Designing a minibinder against a pyridoxamine 5'-phosphate oxidase N-terminal domain

The target was a pyridoxamine 5'-phosphate oxidase N-terminal domain-containing protein from Actinomycetes.

Target sequence: MVKDHPVTFELVLGHLRKRTFAVLSTTDEEGKPCSAGVNYRVSELGGAISIFVMTRRHLKKARNVVRHPRVSLVVPLPRRLLWFLPPATLQLSGHAKILDWTDDEGRDAFRQFWIGRRILKAYEESYRRGETRICFLKITPDPAINTYMVGSNIWQLRNHMESGAAKVIDPRGNP

Starting minibinder: DEEVERLIAQVIRDFFDALDEGDPEAVRAAVRGLANYESDDPEFARFKREFLRQVVREAGPYFFNL

Structure prediction before any mutation:
């Protein structure tokens, strides 16, 4: 038995909590789009979601965010089975800002899962020795999140690929 | 403890530095190096298994033909 799963915010949030990899899109100083793989964690402090990315200030993605804070983020949701279908994605837009690596919310977001704790530990010595380029990007998503191939019935996709797309509103998001 | 933890930290730094810098060849090399490294230490073996599983689950299609 397979029940159609309507795409709800709680389903999207569940995926965000589980995943750690995304593609971040930023804009360079010439207005050109740039894409980069990032390691991220979700934070739910205060009831709203934020996305924390760990990076270094000198890298293009960080410099782009300082100049132009509007970003987008695509979270791939790979499948073990049904690999022949288009991959599922979550698609967010929002604004990003740079925070010091000592930011408590960012560190807490990474501390919530075991690889994140290892990441924090692995870079702590470098930070103590003066590696100050390490930082967080804090992304505040727009309330609307687009999804593709999430909760879709395989029969619907055979005839109408557009039926795999949905827009989900964070009911607690930015007013 | 100390040698194993140092090795784990280096694996972590190699992989995530490469990812952050956008160097796919360095990412692949870090993963391949870990996959080929054999150790009798049960803590390292558990780390290797779970880290490789996580990498394949999260980024396999992006970085590897998996």
């Amino acid at each position: 038995m397979v029940k159609d799963h309507p795409v709800t915010f709680e389903l999207v949030l569940g995926h965000l909590r589980k995943r750690t990899f995304a593609v971040l899109s930023t804009t360079d100083e010439e207005g050109k789009p740039c894409s980069a793989g990032v390691n991220y964690r979700v934070s739910e402090l205060g009831g709203a979601i934020s996305i924390f990315v760990m990076t270094r200030r000198h890298l293009k993605k960080a410099r782009n965010v300082v100049r132009h804070p509007r970003v987008s983020l695509v979270v791939p949701l790979p499948r073990r089975l049904l690999w022949f279908l288009p991959p599922a994605t979550l698609q967010l837009s929002g604004h990003a800002k740079i925070l010091d690596w000592t930011d408590d919310e960012g560190r807490d977001a990474f501390r919530q899962f075991w690889i994140g704790r290892r990441i924090l530990k692995a870079y702590e010595e470098s930070y103590r020795r003066g590696e100050t380029r390490i930082c967080f990007l804090k992304i505040t998503p727009d309330p609307a999140i687009n999804t593709y191939m999430v909760g879709s019935n395989i029969w619907q996709l055979r005839n109408h690929m557009e039926s795999g797309a949905a827009k989900v509103i964070d009911p607690r998001g930015n007013p | 403890d100390e040698e194993v933890e140092r090795l784990i930290a280096q694996v972590i730094r190699d992989f995530f530095d490469a990812l952050d810098e956008g160097d796919p060849e360095a990412v692949r090399a870090a993963v391949r190096g870990l996959a080929n490294y054999e150790s009798d230490d049960p803590e390292f073996a558990r780390f290797k298994r779970e880290f490789l599983r996580q990498v394949v689950r999260e980024a396999g299609p992006y970085f590897f033909n998996l």

All structures and binding outcomes described here were computed, and none was measured.

Step 1 made the swap A9→D in the binder's first helix, where the alanine had rested against target A122. The variant ranked better and became the parent sequence. D9 kept that contact and added salt bridges to target R118 and K121, although binder E43 lost its bridge to R118. A negative charge probably suited this basic stretch of target helix.

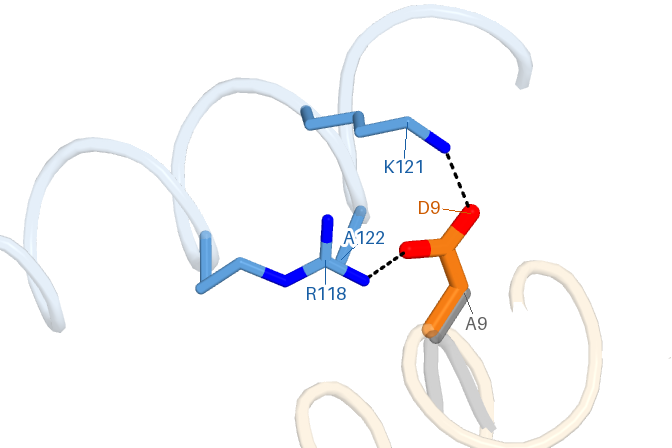
A9→D beside target R118, K121 and A122, with the old side chain in gray, the new one in orange and target residues in blue. Throughout, dashed lines are the polar contacts of just the one model drawn; the text counts only contacts that most of the models share.

Step 2 combined L19→K and D20→E. Binder L19 had lain against target F21 and G37. D20 had touched target L59, hydrogen-bonded to T55 and the R56 backbone, and formed salt bridges with R56 and K61. The pair scored far below the parent and was dropped. No reliable bound arrangement emerged, so the cause was uncertain: lysine may have put charge on a nonpolar patch, or glutamate may have been too long for the aspartate's site.

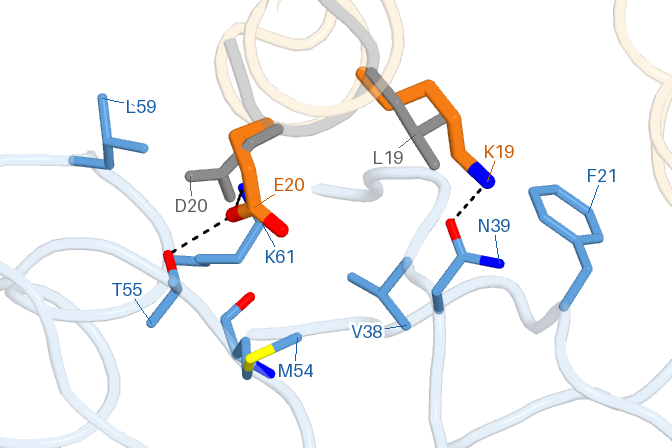
L19→K and D20→E near target F21, T55, L59 and K61.

Step 3 paired P24→E, at a second-helix position with no lasting target contact, with Q54→Y in the third helix. The glutamine had hydrogen-bonded to the backbone of target K18 and touched F113 and I115. This design outperformed the parent in silico, and both swaps were carried forward. Y54 retained the F113 and I115 contacts, lay against T20 and hydrogen-bonded to T20 and N39, while E24 stayed off the target. A ring with a hydroxyl plausibly fitted this partly polar site, but the gain could not be assigned to either swap alone.

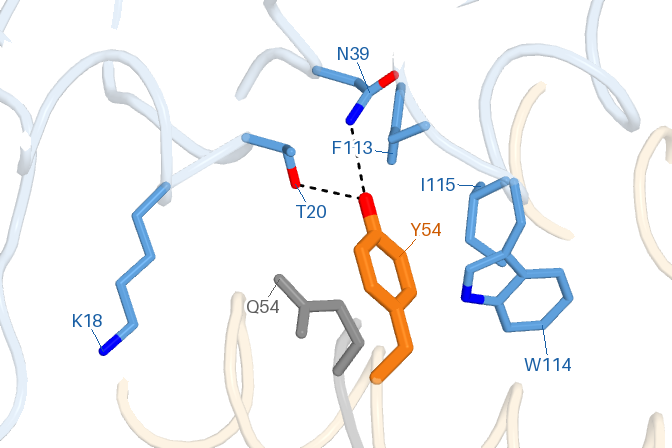
Q54→Y among target K18, T20, N39, F113 and I115.

Step 4 introduced R13→Y and F16→L. Binder R13 had lain along target A122 and Y123, with hydrogen bonds involving both, and F16 had sat among N39, I115, I119 and Y123. The calculation strongly disfavored the variant, and the parent stayed. Y13 touched only Y123, L16 reached only I119, and binder D9 and I12 lost contacts nearby. Losing arginine's hydrogen bonds, shrinking the aromatic side chain, or both probably loosened the first helix.

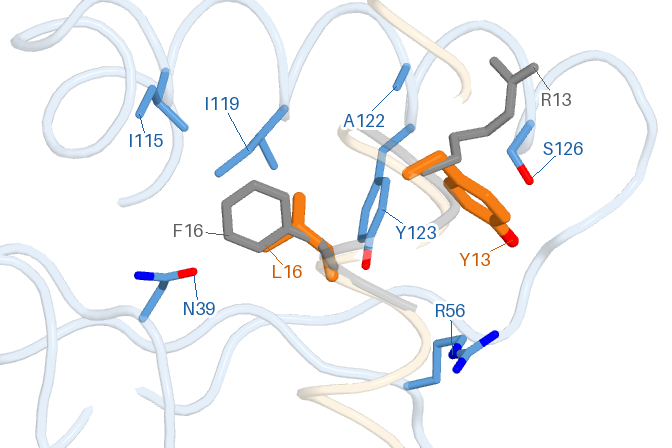
R13→Y and F16→L near target N39, I115, I119, A122 and Y123.

Step 5 tried D20→N and E58→N. D20 had held its polar network around target T55, R56 and K61, while E58 had formed a salt bridge with R19 and hydrogen bonds to T20 and the F21 backbone. The result was predicted to bind worse and was set aside. N20 kept only a backbone hydrogen bond to K61, and N58 bonded only to T20. Removing acids that faced basic residues was a likely cause, though their shares were not separated.

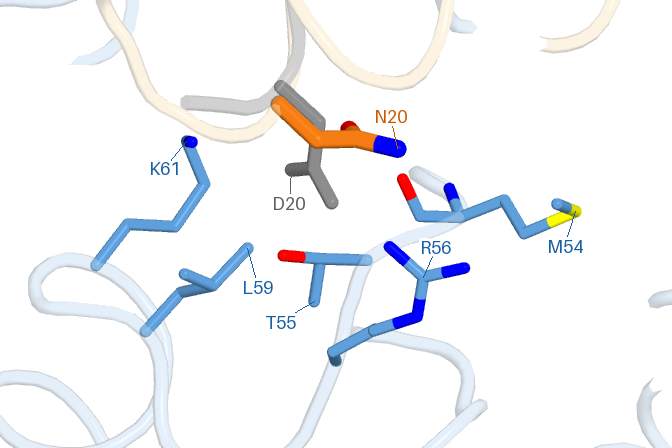
D20→N beside target T55, R56, L59 and K61.

Step 6 changed the same aspartate by D20→Q and added F63→Y, where the phenylalanine had touched target F21. The design ranked about level with the parent, which was retained. Q20 formed no salt bridges but still touched T55 and hydrogen-bonded to R56 and K61, and Y63 stayed on F21. A charge at position 20 thus seemed dispensable here, perhaps because glutamine preserved more of the network than asparagine had.

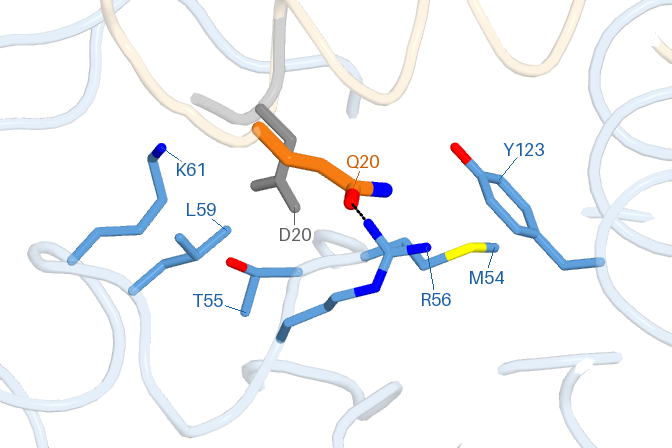
D20→Q near target T55, R56 and K61.

Step 7 was L19→F alone. In the current parent, the leucine only grazed target F21, G37, V38 and N39. Predicted binding was essentially unchanged, and the swap was not kept. F19 settled against F21, G37 and V38, but binder R57 and E58 lost contacts with target R19 and T20, which may have offset the closer fit.

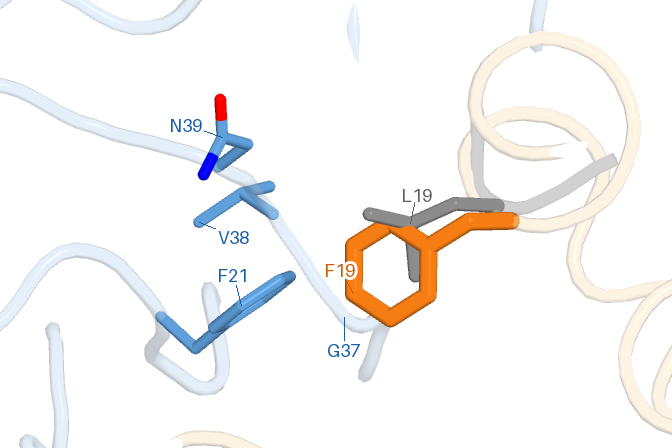
L19→F against target F21, G37, V38 and N39.

Step 8 brought together E50→D and A59→H in the third helix, whose original residues had touched target W114 and F21, respectively. The calculation had no real preference, so the parent remained. Both new residues kept those partners, while binder Y62 lost target V23 and F63 lost F21. Histidine apparently found room, but perhaps at its neighbors' expense.

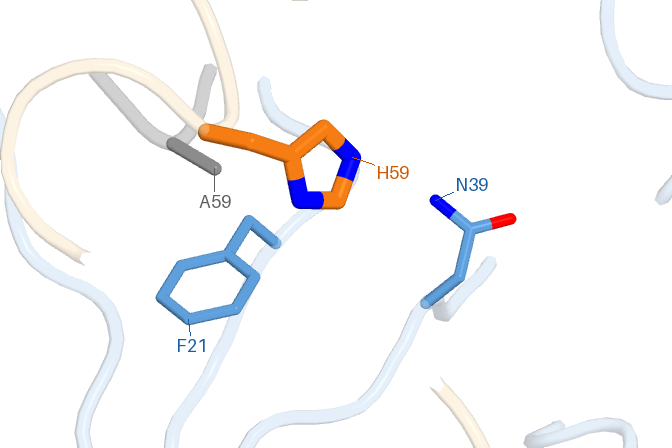
A59→H near target F21 and N39.

Step 9 joined F15→Y with L19→F. Binder F15 had made no persistent contact, and L19 had only brushed the surface around target F21. The variant scored alongside the parent and was not adopted. Y15 remained off the target, and F19 covered F21, G37, V38 and N39, but binder A59 and F63 lost F21. Again, extra bulk seemed to trade one contact for another.

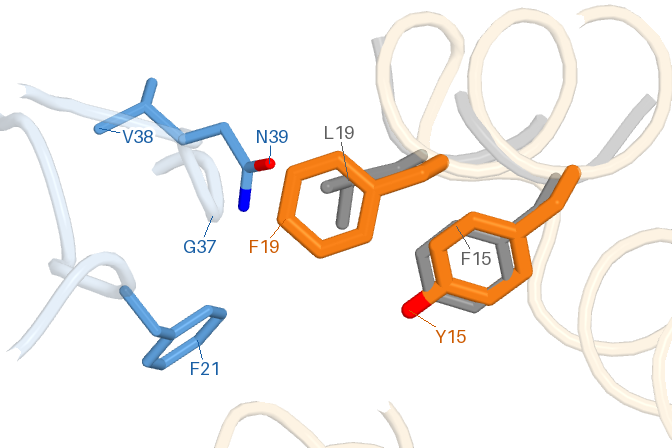
F15→Y and L19→F, with target F21, G37, V38 and N39.

Step 10 combined the reversion D9→A with V55→I. D9 had bridged to target K121 and touched A122, whereas V55 had no regular partner on the target. The ranking hardly moved, and the parent kept D9. A9 touched only A122, and I55 gained no contact. The contacts did not explain why losing the bridge cost so little; aspartate may have mattered less in this background, or isoleucine may have compensated.

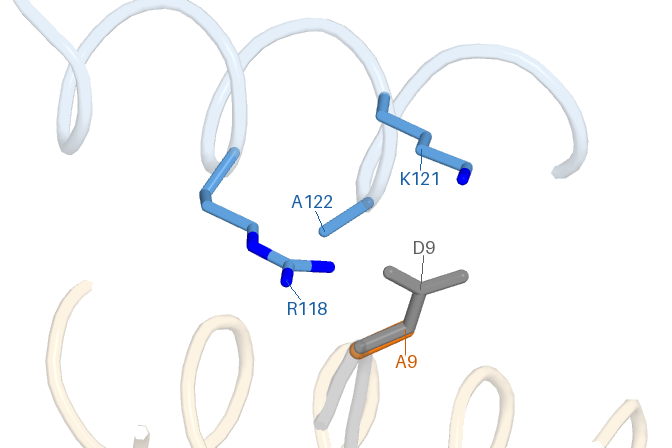
D9→A beside target R118, K121 and A122.

Step 11 made R13→N and F47→L. The arginine had engaged target A122 and Y123, and the phenylalanine had leaned on W114. The design ranked far worse and was discarded. N13 made only glancing contacts, although L47 still reached W114. Binder E5, I8 and D9 also lost contacts with target K121, R118 and A122, respectively, suggesting that one or both smaller side chains had unseated the start of the first helix.

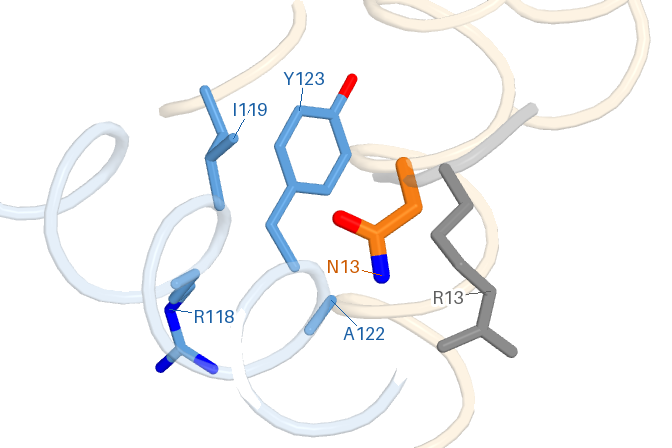
R13→N near target R118, I119, A122 and Y123.

Step 12 tested F47→L with E50→D, at positions that had both touched target W114. This variant underperformed heavily in silico, leaving the parent in place. D50 stayed on W114, but L47 only skimmed W114 and R118, and the same first-helix contacts disappeared as in step 11. Suspicion fell on the shared F47→L, since leucine offers less flat surface to a tryptophan.

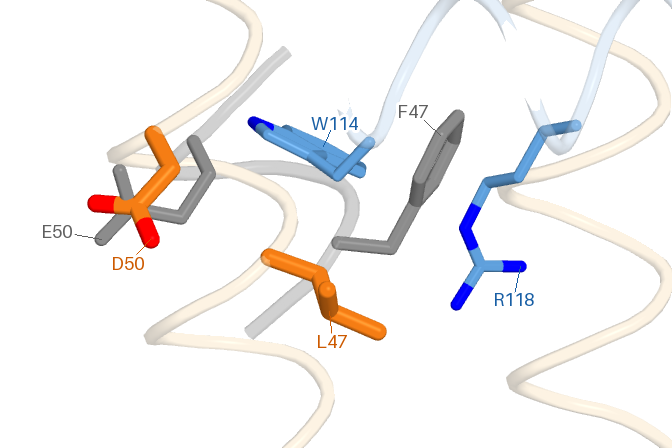
F47→L and E50→D beside target W114 and R118.

Step 13 made Y37→S in a binder loop that had no sustained target contact at this position. The variant was predicted to bind about as well as the parent and was not kept. Serine also stayed clear of the target, consistent with a position outside the interface.

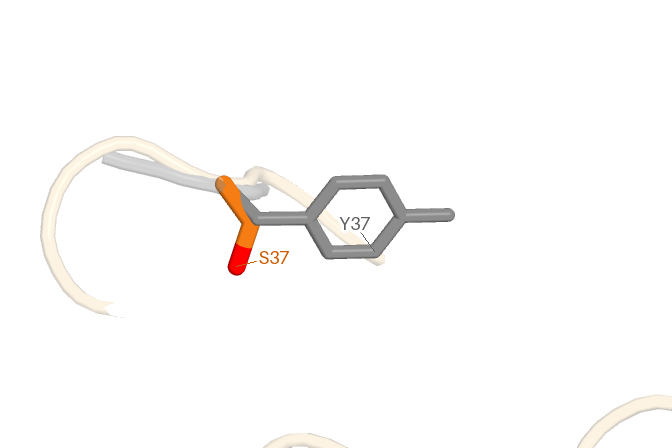
Y37→S, with no target residue close enough to be drawn.

Step 14 was Y54→L, replacing the tyrosine that had hydrogen-bonded to target T20 and N39 and touched F113 and I115. The two designs ranked about equally, and Y54 stayed. L54 lacked those hydrogen bonds but lay against W114 and I115, while binder F51 gained W114, and F15 and L19 gained F21. Nonpolar contact could apparently stand in for the tyrosine's polar bonds.

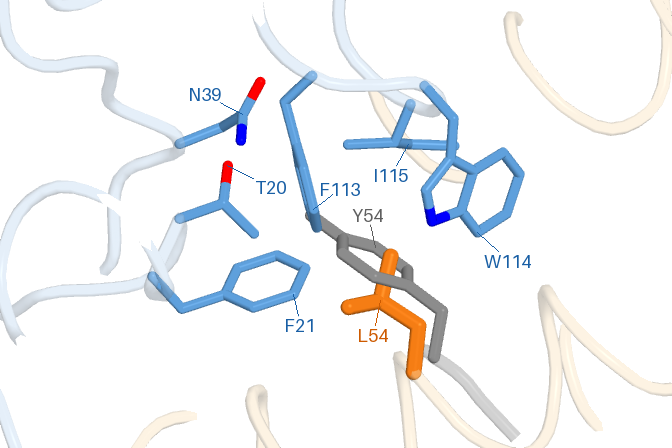
Y54→L among target T20, N39, F113, W114 and I115.

Step 15 examined E50→D by itself, where glutamate had rested on target W114. It scored on a par with the parent, which was again retained. D50 maintained the contact. Because the shorter acid was tolerated alone, F47→L became the likely source of the large loss in step 12.

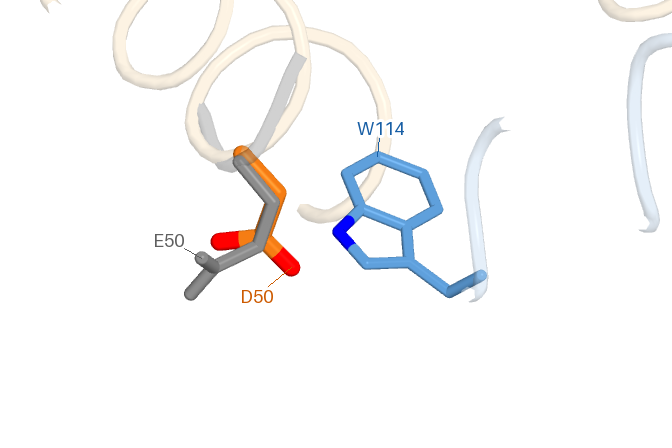
E50→D beside target W114.

Step 16 paired L19→T with Y62→W. The leucine had lightly touched the patch around target F21, and the tyrosine had covered F21 and V23. The calculation disfavored this design, and neither swap was kept. T19 only brushed G37 and N39, while W62 held F21 and V23 and added G37. Elsewhere, binder D17 no longer lay against target Y123, and Y54 lost its hydrogen bond to N39. Either a small polar residue at 19 or a bulkier ring at 62 could have disturbed the fit.

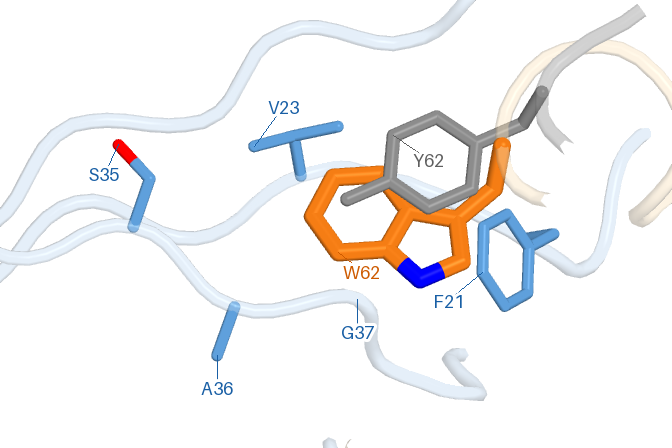
Y62→W near target F21, V23 and G37.

The best design overall was the one from step 3, carrying A9→D, P24→E and Q54→Y. It ranked far better than the starting minibinder, and its interface was predicted with confidence.

Final sequence: DEEVERLIDQVIRDFFDALDEGDEEAVRAAVRGLANYESDDPEFARFKREFLRYVVREAGPYFFNL

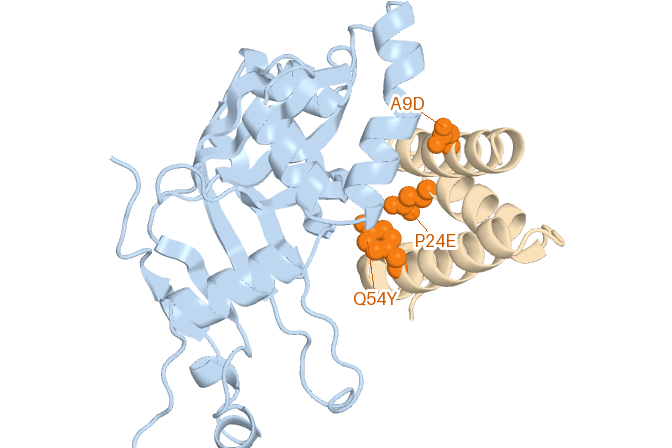
The final complex, with the target in pale blue, the binder in pale orange and side chains that differ from the start as orange spheres.

The predictions favored a binder that met this target's basic patches with acids and covered the nonpolar surface between them. Binder E5 and D9 faced target R118 and K121, D17, D20 and E21 gathered around R56, and E58 paired with R19. Not every charge appeared essential, since designs with alanine at 9 or glutamine at 20 held their rank.

The clearest preference was for aromatic F47 against target W114. The calculations also favored keeping the long, hydrogen-bonding R13 at target A122 and Y123 and the aromatic F16 at I115 and I119, although neither was changed alone. Position 54 accepted tyrosine or leucine, position 19 leucine or phenylalanine, and position 50 either acid, while extra bulk around target F21 brought no predicted gain. The changes to avoid were leucine at 47 and, on the evidence of paired swaps only, replacing R13 or F16, lysine or threonine at 19, glutamate or asparagine at 20, asparagine at 58 and tryptophan at 62.